The target is a Uma2 family endonuclease from a Planctomycetales bacterium. The site lies in its N-terminal region, where helices, loops and strands present a mix of hydrophobic and charged side chains.

Target sequence: MSSILDKPAVRQVALPITLAQYHELGASGIIDERTELLRGVIVRKMIKSPRHSWIVEKMAATLRACLSDTYVLRQEQPLSFLDSEPEPDLAVVQSSSDEYRHSHPQTALLVIEVAITSEDLDREKAEIYAAGNVKEYWLVIGEKQLVEKYANPVNGRYTLVETLGFDRTIRSTTIEAVQMDLTVLI

Starting design, a 65-residue minibinder: MTLIELILKAFKKEFPDLSDEQIIEVIKERAKTRNGFYDLPTDDSDSYIALLFKDGVLSKIAYFN

Predicted structure:
């Protein structure tokens, strides 16, 4: 018997997985891979190439040198939004008195994603981060040596978008101390 | 009924002798070996549930009645 989900009309009625259902499925053990919840779809996280890992570690080192104790740098840790729980490569969040021991951050000041294979999916993530009121989102496109900087989230969309080459210094419009010489990523 | 309870109930029609934990292992193995949709039997001819397996995980679920 062919799957009913192979039929276009049935796929239109499929219901998104809620965040509560995602956590329930996770607790059952049925999800044993690293995943994200993206607008109701469970997506497996990609295997990281050496190039991806190297870029992430370079950017992390720079951020740690810039950031005061009022911020926390998170690597590959969840942000919990209304309908999504992404695990960005890097996120800068406010320090919390409970150190997030009981809940994940529900927003961030800066999120960084490093794209290796499909930048279109990572541009779709920009809407997820904007809806979560993430103040600033940097999409690093390693193979093109470009960074797309998204800022000023309004009604679930970033209204400021700037593209910089790796020959530039990128500066956060949200966190004054954060600037990064992109030539180190070449 | 929770989403995991619905899934387990539907799988027990195909695997009536397995425990919930054993059914979860069957689902995980199918996710690793199959991409695409998997139809789950229901008691109700007007009801349908299907699992989408993609890239080694349960990715989407359709519930139709």
């Amino acid at each position: 018997m062919s799957s009913i989900l192979d039929k276009p009309a049935v796929r239109q009625v499929a219901l998104p997985i809620t965040l509560a259902q995602y956590h329930e499925l996770g607790a059952s053990g049925i999800i044993d891979e690293r995943t994200e919840l993206l607008r109701g779809v469970i997506v497996r996280k990609m295997i990281k190439s050496p190039r991806h890992s190297w870029i992430v570690e370079k950017m992390a080192a720079t951020l740690r040198a810039c950031l005061s104790d009022t911020y926390v740098l998170r690597q590959e840790q969840p942000l919990s939004f209304l309908d999504s729980e992404p695990e960005p490569d890097l996120a800068v969040v406010q320090s919390s008195s409970d150190e997030y021991r009981h809940s994940h951050p529900q927003t961030a000041l800066l999120v960084i994603e490093v794209a290796i294979t499909s930048e279109d999916l990572d541009r779709e993530k920009a809407e997820i981060y904007a809806a979560g009121n993430v103040k600033e989102y940097w999409l690093v496109i390693g193979e093109k040596q470009l960074v797309e900087k998204y800022a000023n989230p309004v009604n679930g969309r970033y209204t400021l978008v700037e593209t910089l080459g790796f020959d530039r210094t990128i500066r956060s419009t949200t966190i004054e101390a954060v600037q990064m010489d992109l030539t180190v990523l070449i | 009924m929770t989403l995991i309870e619905l899934i387990l109930k539907a799988f027990k029609k195909e695997f009536p002798d397995l425990s919930d934990e054993q059914i979860i292992e069957v689902i995980k193995e199918r996710a690793k070996t199959r991409n695409g949709f998997y139809d789950l039997p229901t008691d109700d001819s007007d009801s349908y549930i299907a699992l989408l397996f993609k890239d080694g995980v349960l990715s989407k679920i359709a519930y139709f009645n």

All structures here are computer models, and every effect on binding is predicted from them rather than measured.

At the start, the binder's first helix lies against target Gln21, Glu24, Leu25 and Ser28. Its second helix meets the target loop carrying Ile30 and Asp32, and its third strand pairs with the backbone of target Ile42. Mutations are always in the binder, and each trial is compared with the current lead, initially the starting design.

Trial 1. Consider K28F, in the second helix, where Lys28 rests against target Ile30. Relative to the current lead, predicted affinity is sharply lowered. The mutant cannot be placed reliably on the target, so there are no new contacts to read. With target Asp32 nearby, a flexible cation may suit this spot better than a neutral ring. Lys28 stays.

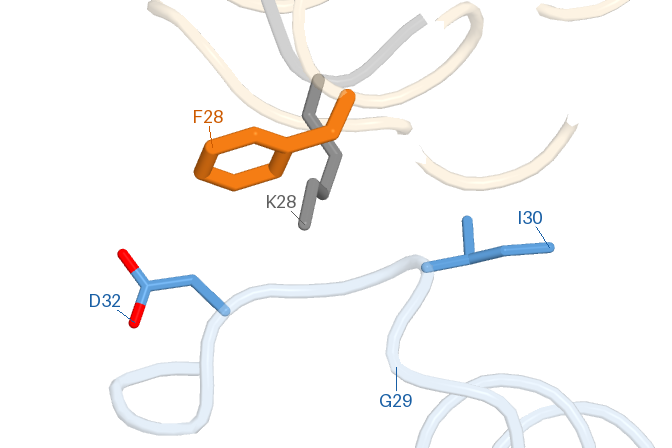
K28F near target Gly29, Ile30 and Asp32, with the old side chain in gray, the new one in orange and target residues in blue. Only one of the repeated predictions is pictured each time, with dashes for its possible hydrogen bonds; the text counts only contacts that most of the models share.

Trial 2. Y48F removes the hydroxyl from Tyr48, a second-strand residue with no consistent target contact. Following this mutation, the target is expected to be bound about as well as by the current lead. Phe48 touches target Ile4, but that contact apparently adds little, and the mutation is not kept.

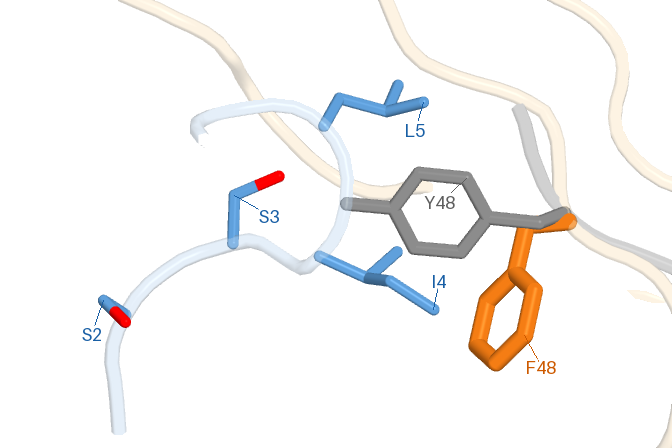
Y48F with target Ser2, Ser3, Ile4 and Leu5.

Trial 3. Binder Leu58, in the third strand, only grazes target Ile30 and Ile42. L58V: a worse binder, by prediction. Val58 makes similarly marginal contact, now with target Ile31 and Ile42. These contacts hardly explain the loss, though the shorter side chain may fill the space less well. Leu58 stays.

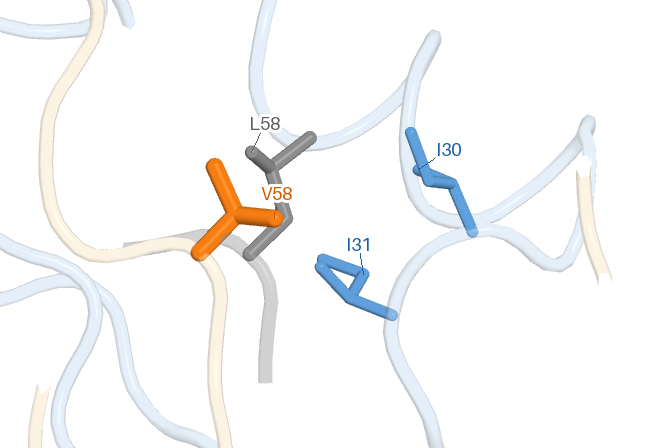
L58V with target Ile30 and Ile31.

Trial 4. I4V trims one carbon from Ile4, which sits in the first helix against target Glu24, Leu25 and Ser28. With I4V in place, the target is predicted to be engaged better than by the current lead. Val4 keeps those neighbors, adds target Ile30 and makes a backbone hydrogen bond to target Glu24. The smaller side chain may let the helix settle closer. I4V is carried forward.

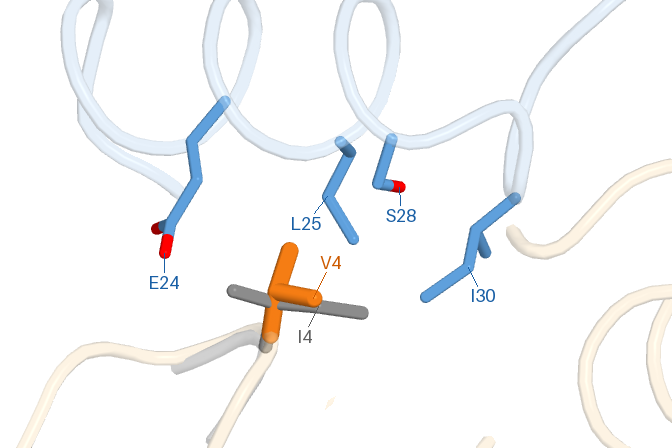
I4V with target Glu24, Leu25, Ser28 and Ile30.

Trial 5. Y63I replaces a third-strand tyrosine that has no persistent contact with the target. My read on the prediction: probably no real difference in affinity. Ile63 just brushes target Val13, presumably too lightly to matter. The current lead stands.

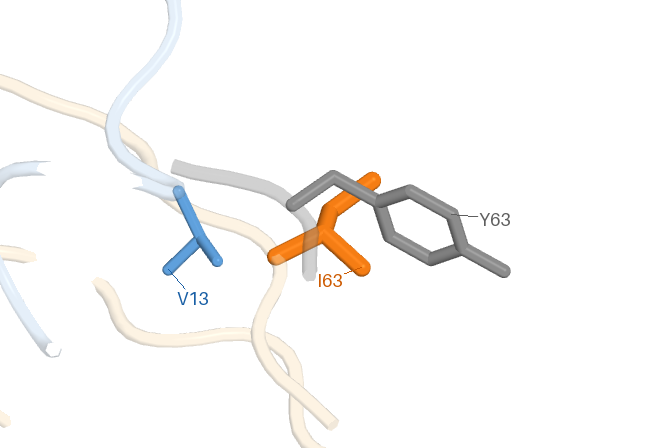
Y63I with target Val13.

Trial 6. Consider F15Y, which adds a hydroxyl to a loop residue lacking any regular target contact. Relative to the current lead, computed affinity is neither clearly raised nor lowered. Tyr15 also stays off the target, which fits the outcome. Elsewhere, binder Asp39 now touches target Ile4 and hydrogen bonds to its backbone, without evident benefit. Phe15 stays.

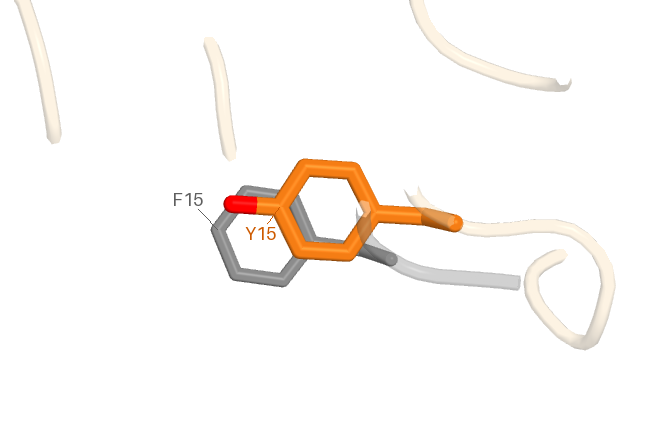
F15Y, with no target residue close enough to be drawn.

Trial 7. K28Y changes the second-helix lysine, which in the current lead lies against target Asp32 and forms a salt bridge with it. Following this mutation, the target is predicted to be bound far worse. Tyr28 still touches Asp32, but the salt bridge is gone. Both aromatic replacements remove the positive charge and add rigid bulk, and either could be costly beside this acidic loop. The mutation is dropped.

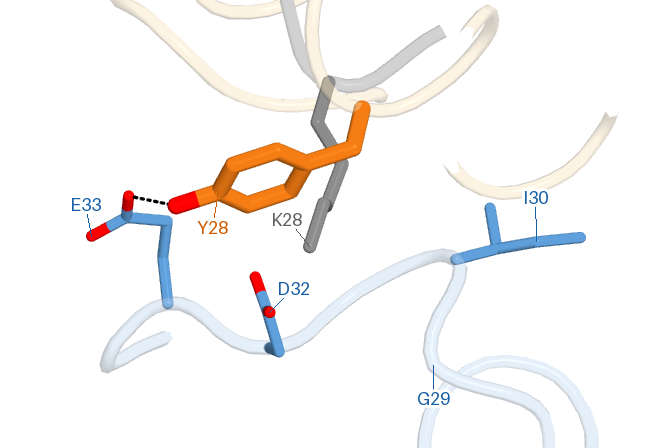
K28Y with target Gly29, Ile30, Asp32 and Glu33.

Trial 8. Neither binder Asp39, in the first strand, nor Tyr63, in the third, holds a lasting target contact. D39E with Y63I: essentially no change in predicted binding. Glu39 finds no partner. Ile63 forms a backbone-to-backbone hydrogen bond with target Val13 and leans on target Leu15, while binder Ala62 loses contact with target Ala14. The strand may simply be trading one contact for another. Neither mutation is kept.

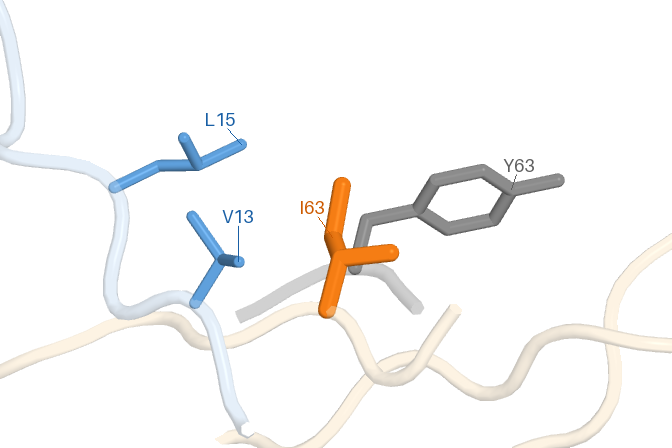
Y63I with target Val13 and Leu15.

Trial 9. K60Q removes the charge from Lys60, a third-strand residue lying on target Val41. With K60Q in place, the target is expected to be engaged better than by the current lead. Gln60 touches the same valine, so the contacts do not explain the gain. Possibly a neutral amide is easier than a charged amine to shield from water beside a hydrophobic side chain. K60Q joins I4V in the current lead.

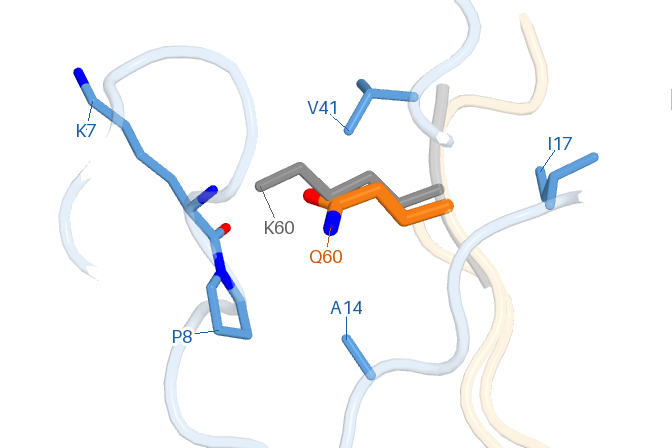
K60Q with target Val41 and nearby Lys7, Pro8, Ala14 and Ile17.

Trial 10. D55N neutralizes Asp55, a loop residue whose backbone hydrogen bonds to target Arg44. Here is my read: probably no real difference in modelled affinity. Asn55 keeps that bond, and binder Tyr63 picks up contact with target Leu15. Because the bond uses the binder's backbone, the side chain's charge plausibly matters little. Asp55 stays.

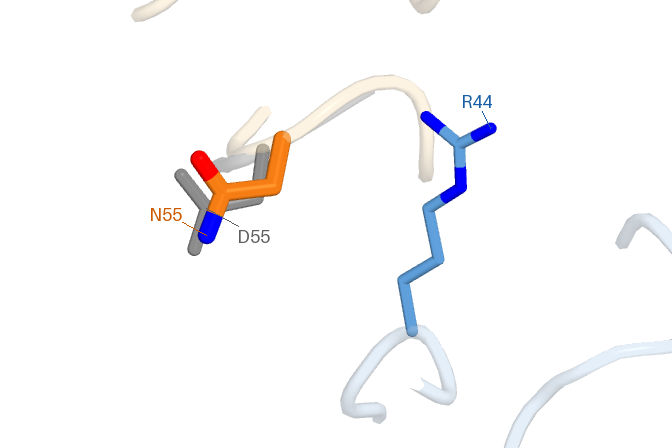
D55N with target Arg44.

Trial 11. Consider L3H, in the first helix, where Leu3 nestles against target Gln21 and Leu25 and makes a backbone hydrogen bond to target Glu24. Relative to the current lead, predicted affinity is greatly lowered. His3 keeps the backbone bond and the Gln21 contact, even adding a hydrogen bond to Gln21, but loses Leu25. Elsewhere, binder Phe37 gains target Ile4 and Lys7, and binder Leu52 gains target Ser3. The likely lesson is that these additions cannot replace hydrophobic packing between two leucines. Leu3 stays.

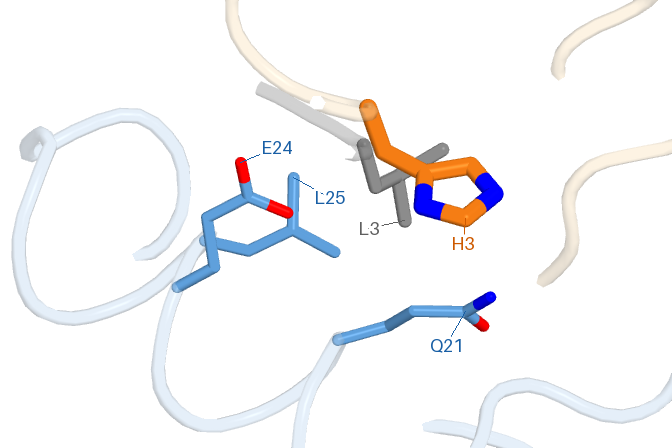
L3H with target Gln21, Glu24 and Leu25.

Trial 12. D55P and I61V come together. Binder Asp55 bonds to target Arg44 through its backbone, while Ile61, in the third strand, pairs with the backbone of target Leu15 and touches target Ile17. Following these mutations, the target is expected to be bound far worse than by the current lead. Pro55 keeps its bond and also rests on Arg44. Val61 retains Ile17 but loses the backbone pairing. Binder Leu3 also loses its hydrogen bond to target Glu24, and binder Val57 its contact with target Glu33. Such scattered losses suggest a shifted binder, but the stiffer loop and the shorter side chain cannot be separated as causes. Both mutations are dropped.

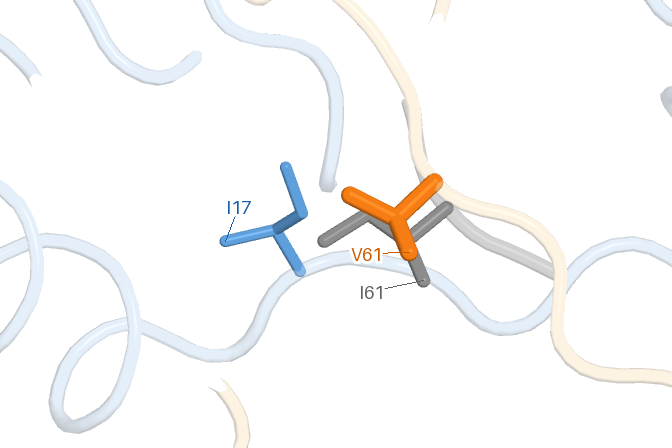
I61V with target Ile17.

Trial 13. Binder Ile27, in the second helix, contacts target Ile30, and binder Phe64, in the third strand, lies against target Arg11 and Val13. I27D with F64N: a far worse binder, as computed. No dependable bound arrangement emerges. Both mutations put a polar group where a hydrophobic one met the target, so either or both could be responsible. Neither is kept.

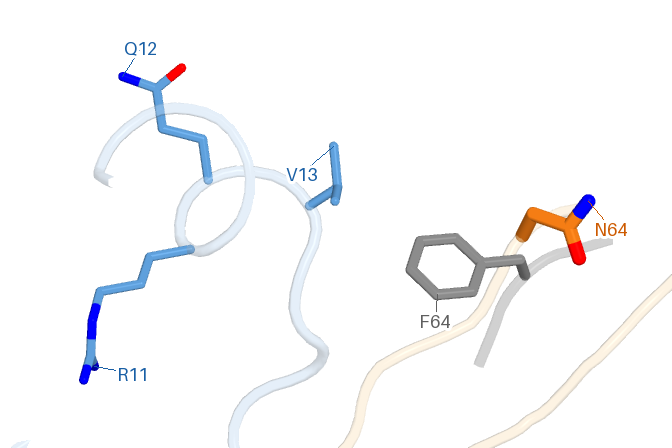
F64N with target Arg11, Gln12 and Val13.

Trial 14. K28R changes the lysine that bridges to target Asp32, and N35D changes a loop residue with no stable target contact. With both in place, the target is predicted to be engaged better than by the current lead. Arg28 keeps the packing and salt bridge with Asp32 and adds a hydrogen bond to the backbone of target Gly29. Asp35 remains off the interface. Binder Lys32 also gains a salt bridge to target Asp32, and binder Phe37 a contact with target Ile4. Arginine's ability to retain the charge while offering more hydrogen bond donors is a plausible explanation, but no trial isolates it from N35D. Both are carried forward.

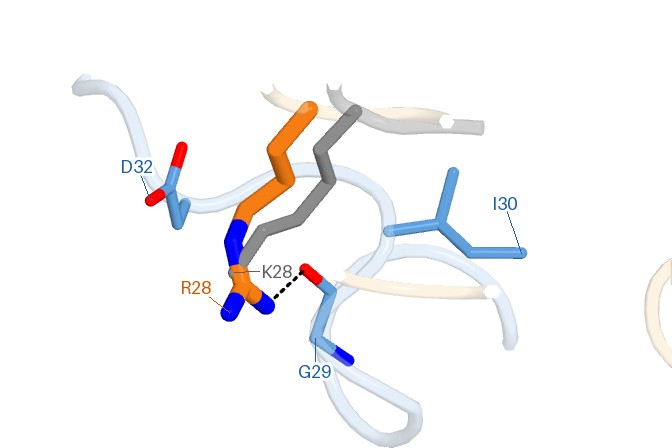
K28R with target Gly29, Ile30 and Asp32.

Trial 15. F37L shrinks Phe37, a first-strand residue touching target Ile4 and Leu5. My read on F37L: probably no real difference in predicted affinity. Leu37 keeps no consistent target contact, while binder Tyr63 gains one with target Leu15. Either the ring contributes little or the new contact compensates. Phe37 stays.

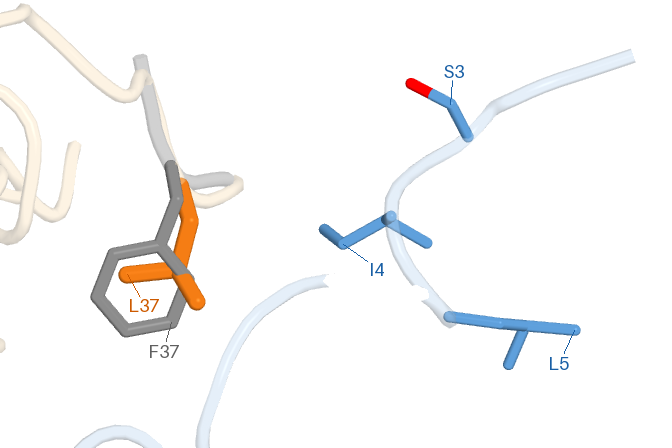
F37L with target Ser3, Ile4 and Leu5.

The best design overall comes from trial 14 and carries I4V, K28R, N35D and K60Q. It is predicted to bind far better than the starting design, and its interface is modelled with confidence.

Final sequence: MTLVELILKAFKKEFPDLSDEQIIEVIRERAKTRDGFYDLPTDDSDSYIALLFKDGVLSQIAYFN

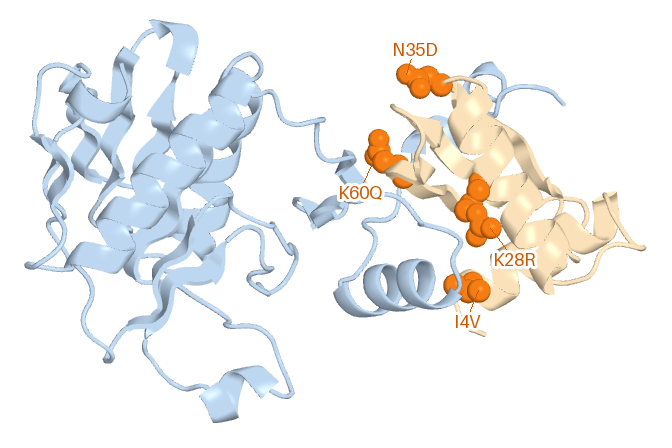
The whole final complex, with the target in pale blue, the binder in pale orange and the side chains that differ from the start as orange spheres.

For this target, the predictions favor aliphatic side chains at the start of the binder's first helix: leucine over histidine at position 3, against target Gln21 and Leu25, and valine over isoleucine at position 4, against target Glu24, Leu25, Ser28 and Ile30. In the second helix, the favored design covers target Ile30 with Ile24 and Ile27, and meets target Asp32 with the positive charges of Arg28 and Lys32, the latter also reaching target Glu33.

Along the third strand, binder Ser59 and Ile61 pair with the backbones of target Ile42 and Leu15, and binder Phe64 lies against the target's N-terminal stretch. Here the predictions prefer leucine to valine at position 58, and neutral glutamine to lysine at position 60, beside target Val41. The mutations tried at binder positions 15, 37, 39, 48 and 63 make little computed difference, even when they add contacts. The changes to avoid, by prediction, are aromatic rings at position 28, histidine at 3, valine at 58, and the pairs D55P with I61V and I27D with F64N, whose individual effects remain unknown.